The target was a MarR family winged helix-turn-helix transcriptional regulator from Mucilaginibacter.

Target sequence: MDNSKIAADLRMVISKIYKKLSKEMQSSNNLSLTEIITLSHLYNQQTHTPSELAVLLKVKTQSMSEVLVRLQKLHLIQKNPAEDDKRKTAITLTSNGRQLVEQTRQERDEWLINAIKQQLDEDEKKLLAKAVLLIEKIAEQQK

Starting binder sequence: SLAGDSDAERIERLYDEAESIFVHGGTLDQAFEVLEELQDIDPNDPLVKDAKDMIESHPEQLFNVFIGN

Backbone model:
């Protein structure tokens, strides 16, 4: 078995899975990738400034402002003066925004569960479970 | 102009296109296609490296942030 072929095939399969997951998340919520990721950061850390989000998302400050305007119009975020400096803007999720992130995570997991159920028999599921452990070993490799 | 765009001008336009894909509802497939085009021009250009970092960080961010408890 050729290691170069295994590496190429693994890279392509990982890329394919990522692309399917991102497409599923976009279609279920009608949100851009930047919008989805912004909501996810606010879910994990309750508050961010717009400039912090622009750095995290690796987008221009003006692009981040446009994203935040759209998310606010959708009632998914709110803007408040920051507690440590009322001249700064703090961005937080609304209850609708928090609920959307939680629903999106549930739908992602359901998509994976259903794909496994529909495509794999019991022996194939066992093989996949072992393959996941091998992929984890590769991912934990020290440089 | 009779002269075509320089590589630097093409790289700048493609970088802006990649960012717009993420901001305005494009797909990850579209973003990776733009990255491939950027890398075909000059994979060592600082802006091409920045685009690579931007585009490749989104799958990681989606995976890490949406996998959480």
């Amino acid at each position: 078995m050729d290691n170069s072929k295994i590496a190429a095939d693994l890279r392509m399969v990982i890329s394919k899975i990522y692309k399917k997951l991102s497409k599923e998340m976009q279609s279920s919520n009608n949100l851009s990738l930047t919008e989805i990721i912004t909501l996810s950061h606010l879910y994990n850390q309750q508050t961010h400034t717009p400039s912090e989000l622009a750095v995290l998302l690796k987008v221009k400050t003006q692009s981040m402002s446009e994203v935040l305007v759209r998310l606010q119009k959708l009632h998914l975020i709110q803007k408040n003066p920051a507690e440590d400096d009322k001249r700064k803007t703090a961005i937080t999720l609304t209850s609708n925004g928090r609920q959307l992130v939680e629903q999106t995570r549930q739908e992602r997991d359901e998509w994976l569960i259903n794909a496994i159920k529909q495509q794999l028999d019991e022996d194939e599921k066992k093989l996949l479970a072992k393959a996941v452990l091998l992929i984890e070993k590769i991912a934990e490799q020290q440089k | 102009s009779l002269a075509g765009d320089s590589d630097a001008e093409r790289i700048e336009r493609l970088y802006d296109e990649a960012e717009s894909i993420f901001v305005h509802g494009g797909t990850l497939d579209q973003a990776f296609e733009v990255l491939e085009e950027l890398q075909d021009i000059d994979p060592n250009d600082p802006l091409v490296k920045d685009a690579k970092d931007m585009i490749e960080s989104h799958p990681e961010q989606l995976f890490n942030v949406f996998i959480g408890n």

All structures and binding effects described here were computed, not observed in experiments.

## Round 1

L28V+Q61E left computed binding about the same, so the starting design remained the template. In the binder's second helix, Val28 kept leucine's contacts with target Lys19, Ser22 and Leu33 and added Tyr18. In its third helix, Glu61 preserved glutamine's hydrogen bond to target His41 but lost the one to the Leu56 backbone. Binder Asp29 also lost its salt bridge to target Lys19, so gains and losses may have cancelled.

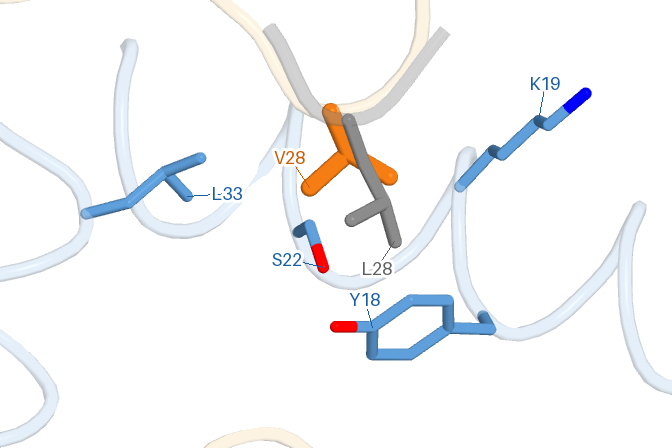
L28V near target Tyr18, Lys19, Ser22 and Leu33, with the old side chain gray, the new one orange and target residues blue. Each close-up shows one of several predicted models, with close polar atoms joined by dashes; the description keeps to bonds found in a majority of the models.

## Round 2

F32D+L62Q was predicted to bind worse and was dropped. In the template, binder Phe32 lay against target Lys19, and binder Leu62, in the third helix, against target Ile37. The variant could not be placed reliably on the target. Both substitutions made a hydrophobic side chain polar, which plausibly weakened this packing.

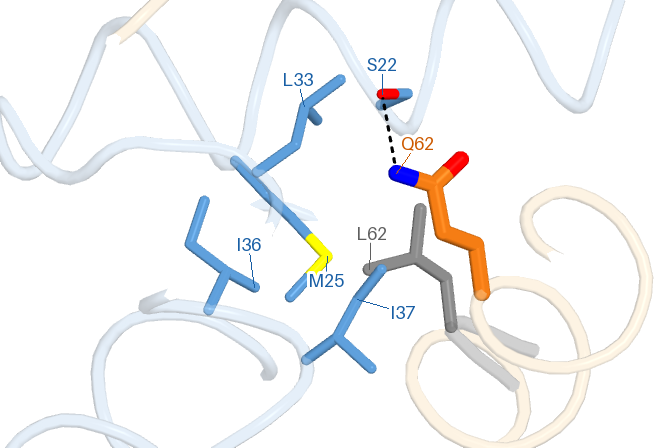
L62Q with target Ser22, Met25, Leu33, Ile36 and Ile37.

## Round 3

With E19K+Q61Y, computed binding went down, and the template stayed. Glu19, in the binder's first helix, had rested against target Val59 and Lys60 and hydrogen-bonded to Ser63 and the Lys60 backbone. No dependable complex emerged for the variant. A positive charge beside target Lys60 could be repulsive, and tyrosine may have been too bulky to replace the bond from binder Gln61 to target His41.

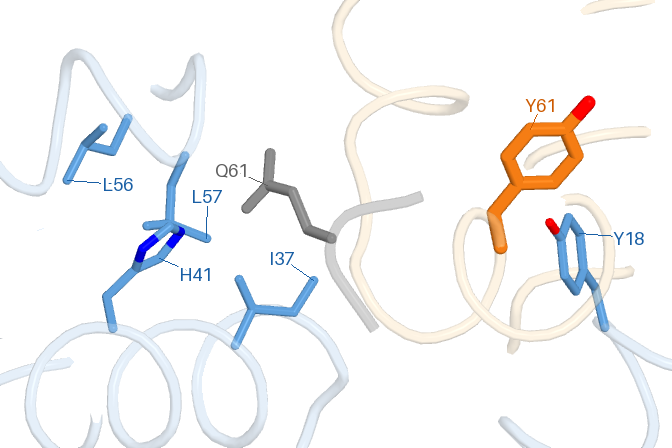
Q61Y, with the variant laid onto the template's pose, near target Tyr18, Ile37, His41, Leu56 and Leu57.

## Round 4

F22L+F63L had a large positive predicted effect and became the template. Leu22, in the binder's first helix, kept backbone hydrogen bonds to target Thr34 but gave up phenylalanine's contacts with Ser32 and Leu33. Leu63, in the third helix, still met target Tyr18. New packing joined binder Glu19 to target Ser63, binder Met54 to target Val59, and binder His58 to target Leu33. Smaller side chains may have let the helices settle closer, though neither substitution was tested alone.

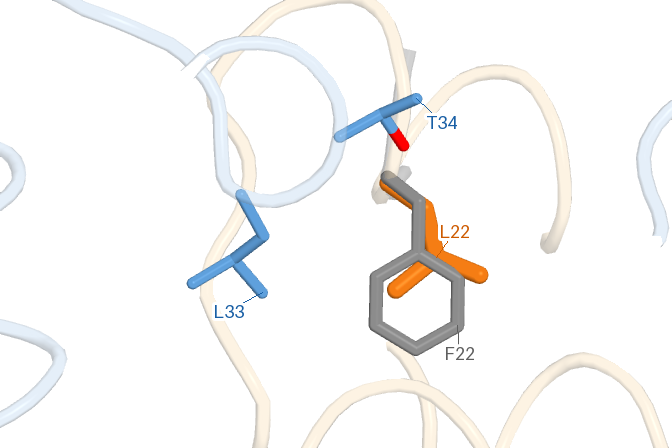
F22L beside target Leu33 and Thr34.

## Round 5

For E19L+L22Y, computed binding went down sharply, and the pair was discarded. The variant's position on the target was uncertain. Leucine could supply neither the salt bridge that binder Glu19 now made with target Lys60 nor its side-chain hydrogen bonds. Tyrosine also put a large ring back where the binder's backbone approached target Thr34, possibly crowding it.

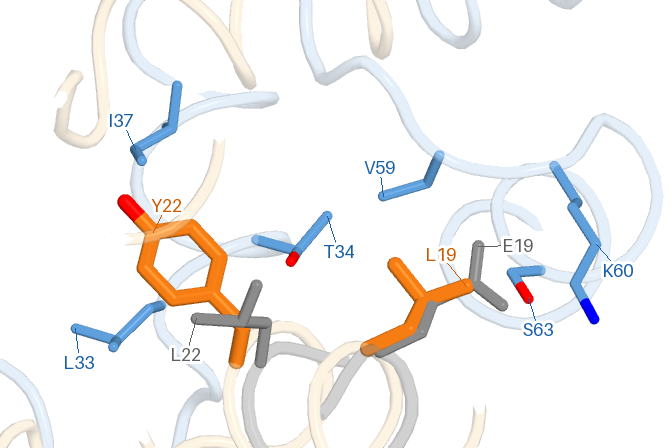
E19L+L22Y, with the variant laid onto the template's pose, near target Leu33, Thr34, Ile37, Val59, Lys60 and Ser63.

## Round 6

L63F+V65D was predicted to bind better and was carried forward. The restored binder Phe63 met target Tyr18, as leucine had. In the binder's terminal loop, Val65 had touched target Met25 and Ile36, whereas Asp65 formed salt bridges with target Arg105 and Arg108 and a hydrogen bond to Ser40. A carboxylate suits this positively charged patch and offers a likely explanation, although the ring at position 63 may have contributed.

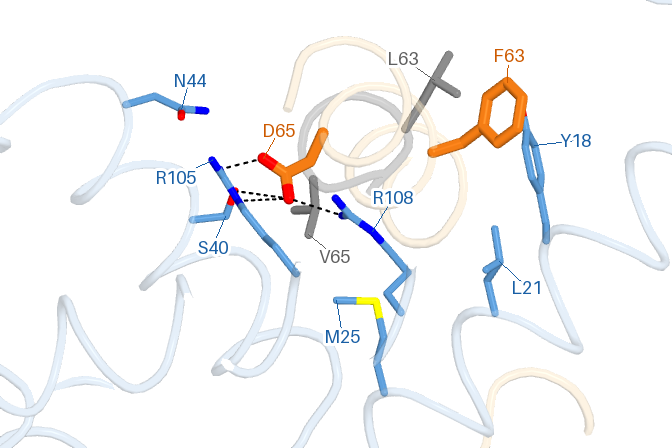
V65D and L63F with target Tyr18, Leu21, Met25, Ser40, Asn44, Arg105 and Arg108.

## Round 7

L22W+E60K was far inferior by the score and was set aside. Binder Trp22 reached target Leu33 but lost leucine's backbone hydrogen bond to Ser32 and the backbone-to-backbone bond with Thr34. Nearby, binder Glu19 lost its packing with target Ser63, and binder Val23 with target Val67, as if the indole had pushed the first helix away. Binder position 60, in the third helix, made no lasting target contact with either charge.

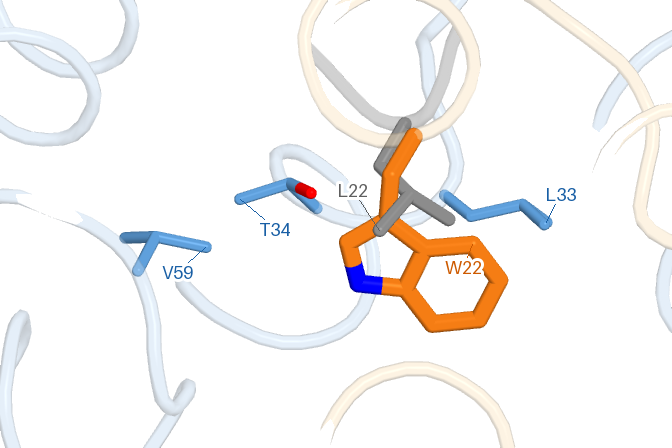
L22W with target Leu33, Thr34 and Val59.

## Round 8

The predicted effect of V23T+G26H was strongly negative, leaving the template unchanged. Val23, at the end of the binder's first helix, had nestled against target Thr34 and Val67, while Gly26 in the following loop hydrogen-bonded through its backbone to target Gln26. The variant had no trustworthy modelled placement. Threonine added a hydroxyl at a largely nonpolar contact, and histidine may have restricted a turn that needed glycine's flexibility.

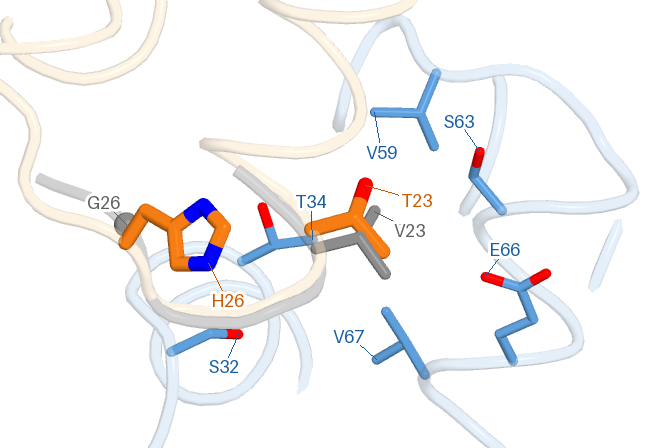
V23T+G26H with target Ser32, Thr34, Val59, Ser63, Glu66 and Val67.

## Round 9

F32N+D65E was predicted to bind worse and was not kept. Binder Glu65 retained the hydrogen bond to target Ser40 and the salt bridge to Arg105, but exchanged aspartate's salt bridge with Arg108 for a backbone hydrogen bond. The longer acid may have fitted the arginines less well. Neither Phe32 nor Asn32 of the binder touched the target consistently here, though asparagine might have destabilized the second helix.

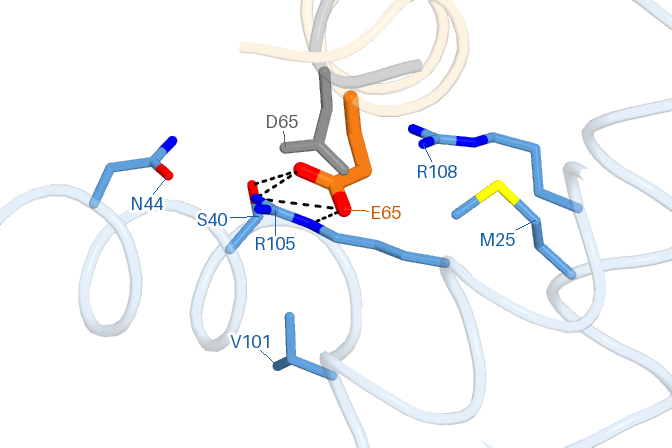
D65E with target Met25, Ser40, Asn44, Val101, Arg105 and Arg108.

## Round 10

Computed binding went down steeply with V23F+D65L, and the template stood. No convincing complex was obtained. Leucine at binder position 65 removed the charge that had paired with target Arg105 and Arg108. Phenylalanine may also have overfilled the space binder Val23 occupied by target Thr34 and Val67.

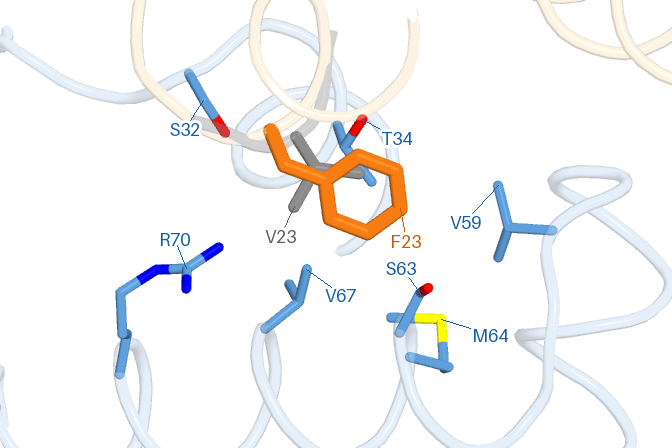
V23F with target Ser32, Thr34, Val59, Ser63, Met64, Val67 and Arg70.

## Round 11

L22V+H58M was superior by the score and became the template. Binder Val22 kept the backbone hydrogen bonds to target Ser32 and Thr34, added one to the Leu33 backbone, and fitted against Leu33 and Thr34. In the third helix, binder Met58 retained contact with target Leu33 and Ile37 but lost histidine's contacts with Leu57 and Thr34, including a hydrogen bond. Binder Asp53 also lost its salt bridge to target Lys58. Compact valine and flexible, nonpolar methionine may together have suited the hydrophobic surface around target Leu33 enough to outweigh these losses.

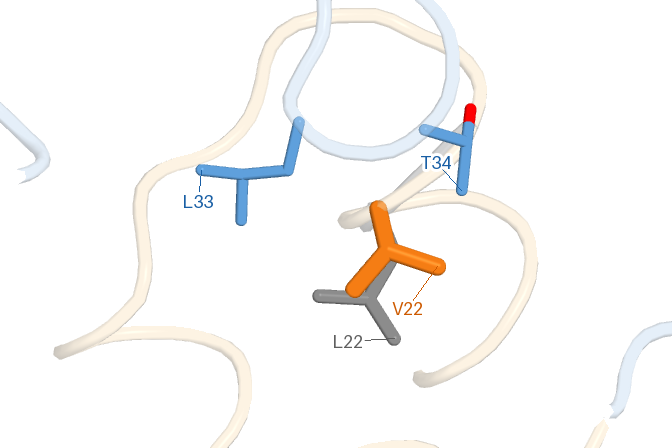
L22V beside target Leu33 and Thr34.

## Round 12

L28Y+F32I had a negative predicted effect and was dropped. Binder Leu28 had sat against target Tyr18, Ser22 and Leu33, but Tyr28 only grazed the latter two. Binder Ile32 lost the contacts that Phe32 made with target Tyr18 and Lys19. The second helix thus lost much of its packing, probably because neither new shape matched the surface.

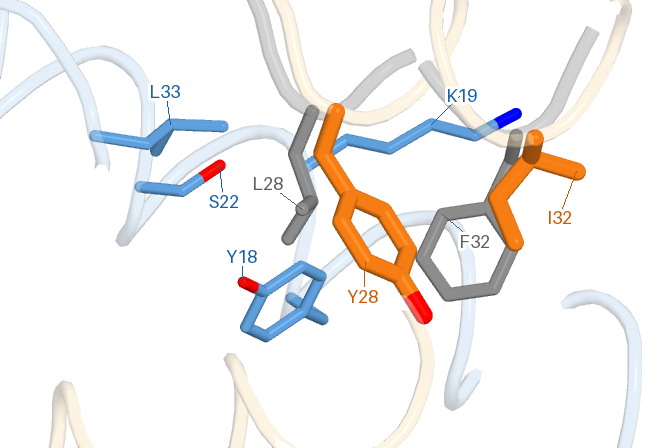
L28Y+F32I with target Tyr18, Lys19, Ser22 and Leu33.

## Round 13

G25Y+G26L was predicted to bind much worse, so the loop between the binder's first two helices kept its glycines. Binder Tyr25, like glycine, only brushed the target. Binder Leu26 traded the backbone hydrogen bond to target Gln26 for packing against Gln26, Asn30 and Leu31. Meanwhile, binder Val22 lost its contacts with target Ser32 and Leu33. The added side chains may have reshaped the turn at the expense of this neighbouring site.

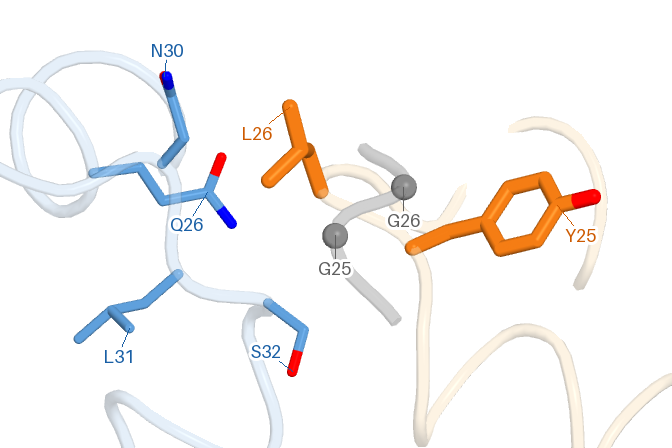
G26L and G25Y with target Gln26, Asn30, Leu31 and Ser32.

## Round 14

With T27V+F63L, computed binding went down, and neither substitution was retained. Binder loop position 27 stayed marginal to the interface. Binder Leu63 kept phenylalanine's contacts with target Tyr18, Leu21, Ser22 and Arg108 but missed Met25, and binder Leu28 lost target Tyr18 and Ser22. Since F63L was also part of the gain in round 4, either its effect depended on context or its partners drove the outcomes.

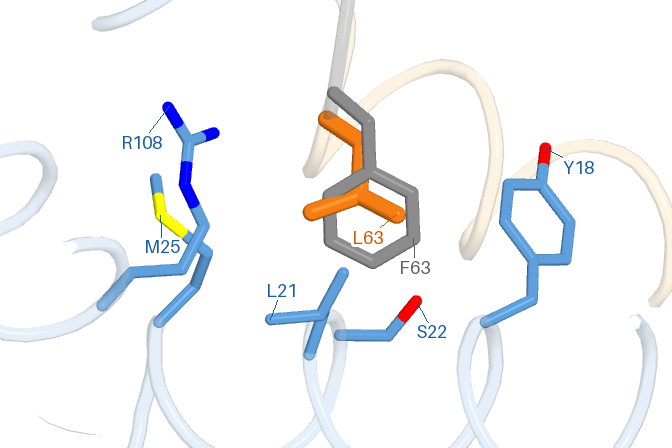
F63L with target Tyr18, Leu21, Ser22, Met25 and Arg108.

## Round 15

E19Q+F32M had a large negative predicted effect and was discarded. Binder Gln19 still touched target Lys60 and hydrogen-bonded to Ser63, but lost glutamate's contact with Val59 and its bond to the Lys60 backbone. Binder Met32 kept target Lys19 but not Tyr18. Removing the negative charge beside target Lys60, the ring beside target Tyr18, or both could account for the drop.

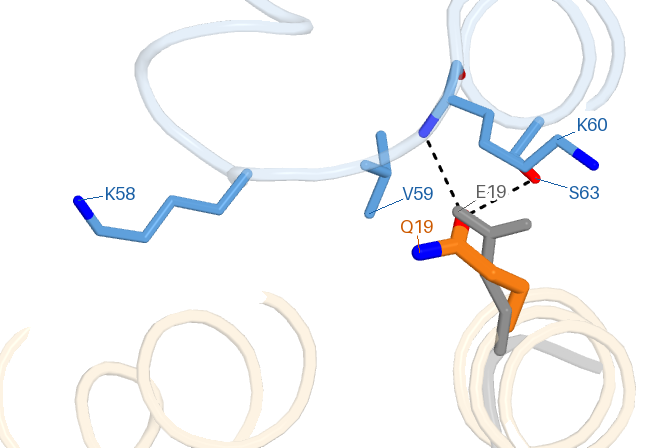
E19Q with target Lys58, Val59, Lys60 and Ser63.

## Round 16

E19K+D53T was much inferior by the score, and the template stayed. The binder shifted on the target, and its Lys19 formed a salt bridge with target Glu66 in place of glutamate's contacts with Val59, Lys60 and Ser63. Binder Tyr15 and Asp16 also lost hold of target Lys60. In the third helix, binder Thr53 touched target Lys58, which aspartate had only skimmed. The new contacts apparently could not compensate for the disrupted site.

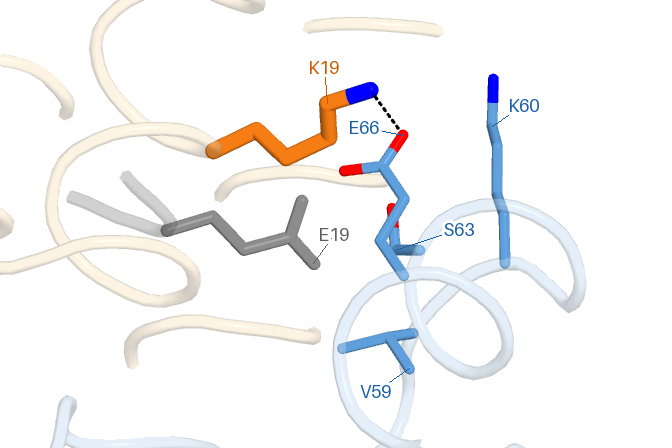
E19K with target Val59, Lys60, Ser63 and Glu66.

## Round 17

For V23M+P59M, computed binding went down greatly, and the pair was not kept. Binder Met23 held valine's contacts with target Ser32 and Val67 and extended to Thr34 and Ser63, but binder Glu19 lost its contacts with target Val59 and Lys60. The longer side chain may have displaced it. In the third helix, binder Met59 replaced proline's packing against target Tyr18 with a backbone hydrogen bond.

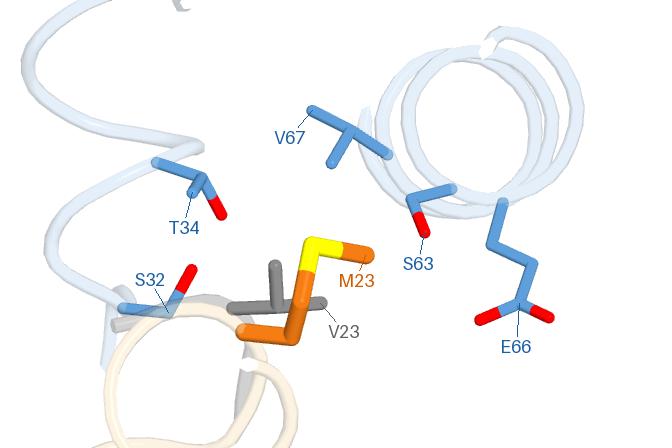
V23M with target Ser32, Thr34, Ser63, Glu66 and Val67.

## Round 18

E19Y+P59Q was predicted to bind far worse and was dropped. Binder Tyr19 reproduced glutamate's hydrogen bonds to target Ser63 and the Lys60 backbone but lacked its charge and its contact with Val59. Binder Tyr15 and Asp16 again lost target Lys60. Binder Gln59, like methionine, made a backbone hydrogen bond to target Tyr18 without proline's packing. Hydrogen bonds alone were seemingly not enough at one or both sites.

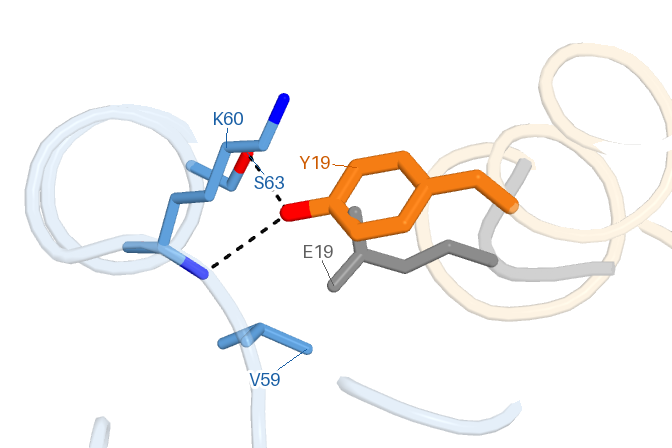
E19Y with target Val59, Lys60 and Ser63.

## The resulting design

The best design was the template from round 11, which differed from the start by F22V+H58M+V65D. It was predicted to bind far better than the start, with a confidently modelled interface.

Final binder sequence: SLAGDSDAERIERLYDEAESIVVHGGTLDQAFEVLEELQDIDPNDPLVKDAKDMIESMPEQLFNDFIGN

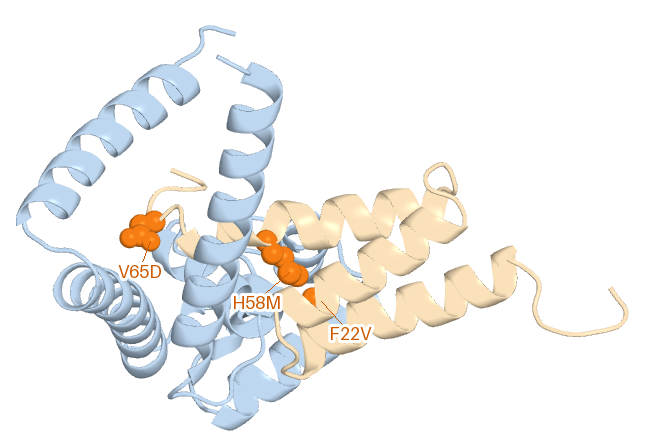
The whole final complex, with the target pale blue, the binder pale orange and side chains that differ from the start as orange spheres.

## What the predictions favored

Substitutions were always tested in pairs, so preferences at single positions are inferences. The predictions favored acidic binder residues at two basic target sites: Asp16 and Glu19 by target Lys60, and Asp65 by target Arg105 and Arg108. Every variant that replaced Glu19 or Asp65 fared worse, even with similar side chains.

Along target Ser32, Leu33 and Thr34, they favored small aliphatic residues, Val22 and Val23, which left room for backbone hydrogen bonds, followed by a loop containing Gly25 and Gly26. Around target Tyr18, they favored nonpolar packing from binder Leu28, Phe32, Pro59 and Phe63, although valine at 28 and leucine at 63 were tolerated in some combinations. Binder Met58 and Leu62 covered target Ile37, with Gln61 hydrogen-bonding to target His41.

The changes to avoid, by these predictions, were aromatic or long side chains at binder positions 22 and 23, side chains on the loop glycines, polar replacements in the hydrophobic contacts, and loss of negative charge at positions 19 and 65.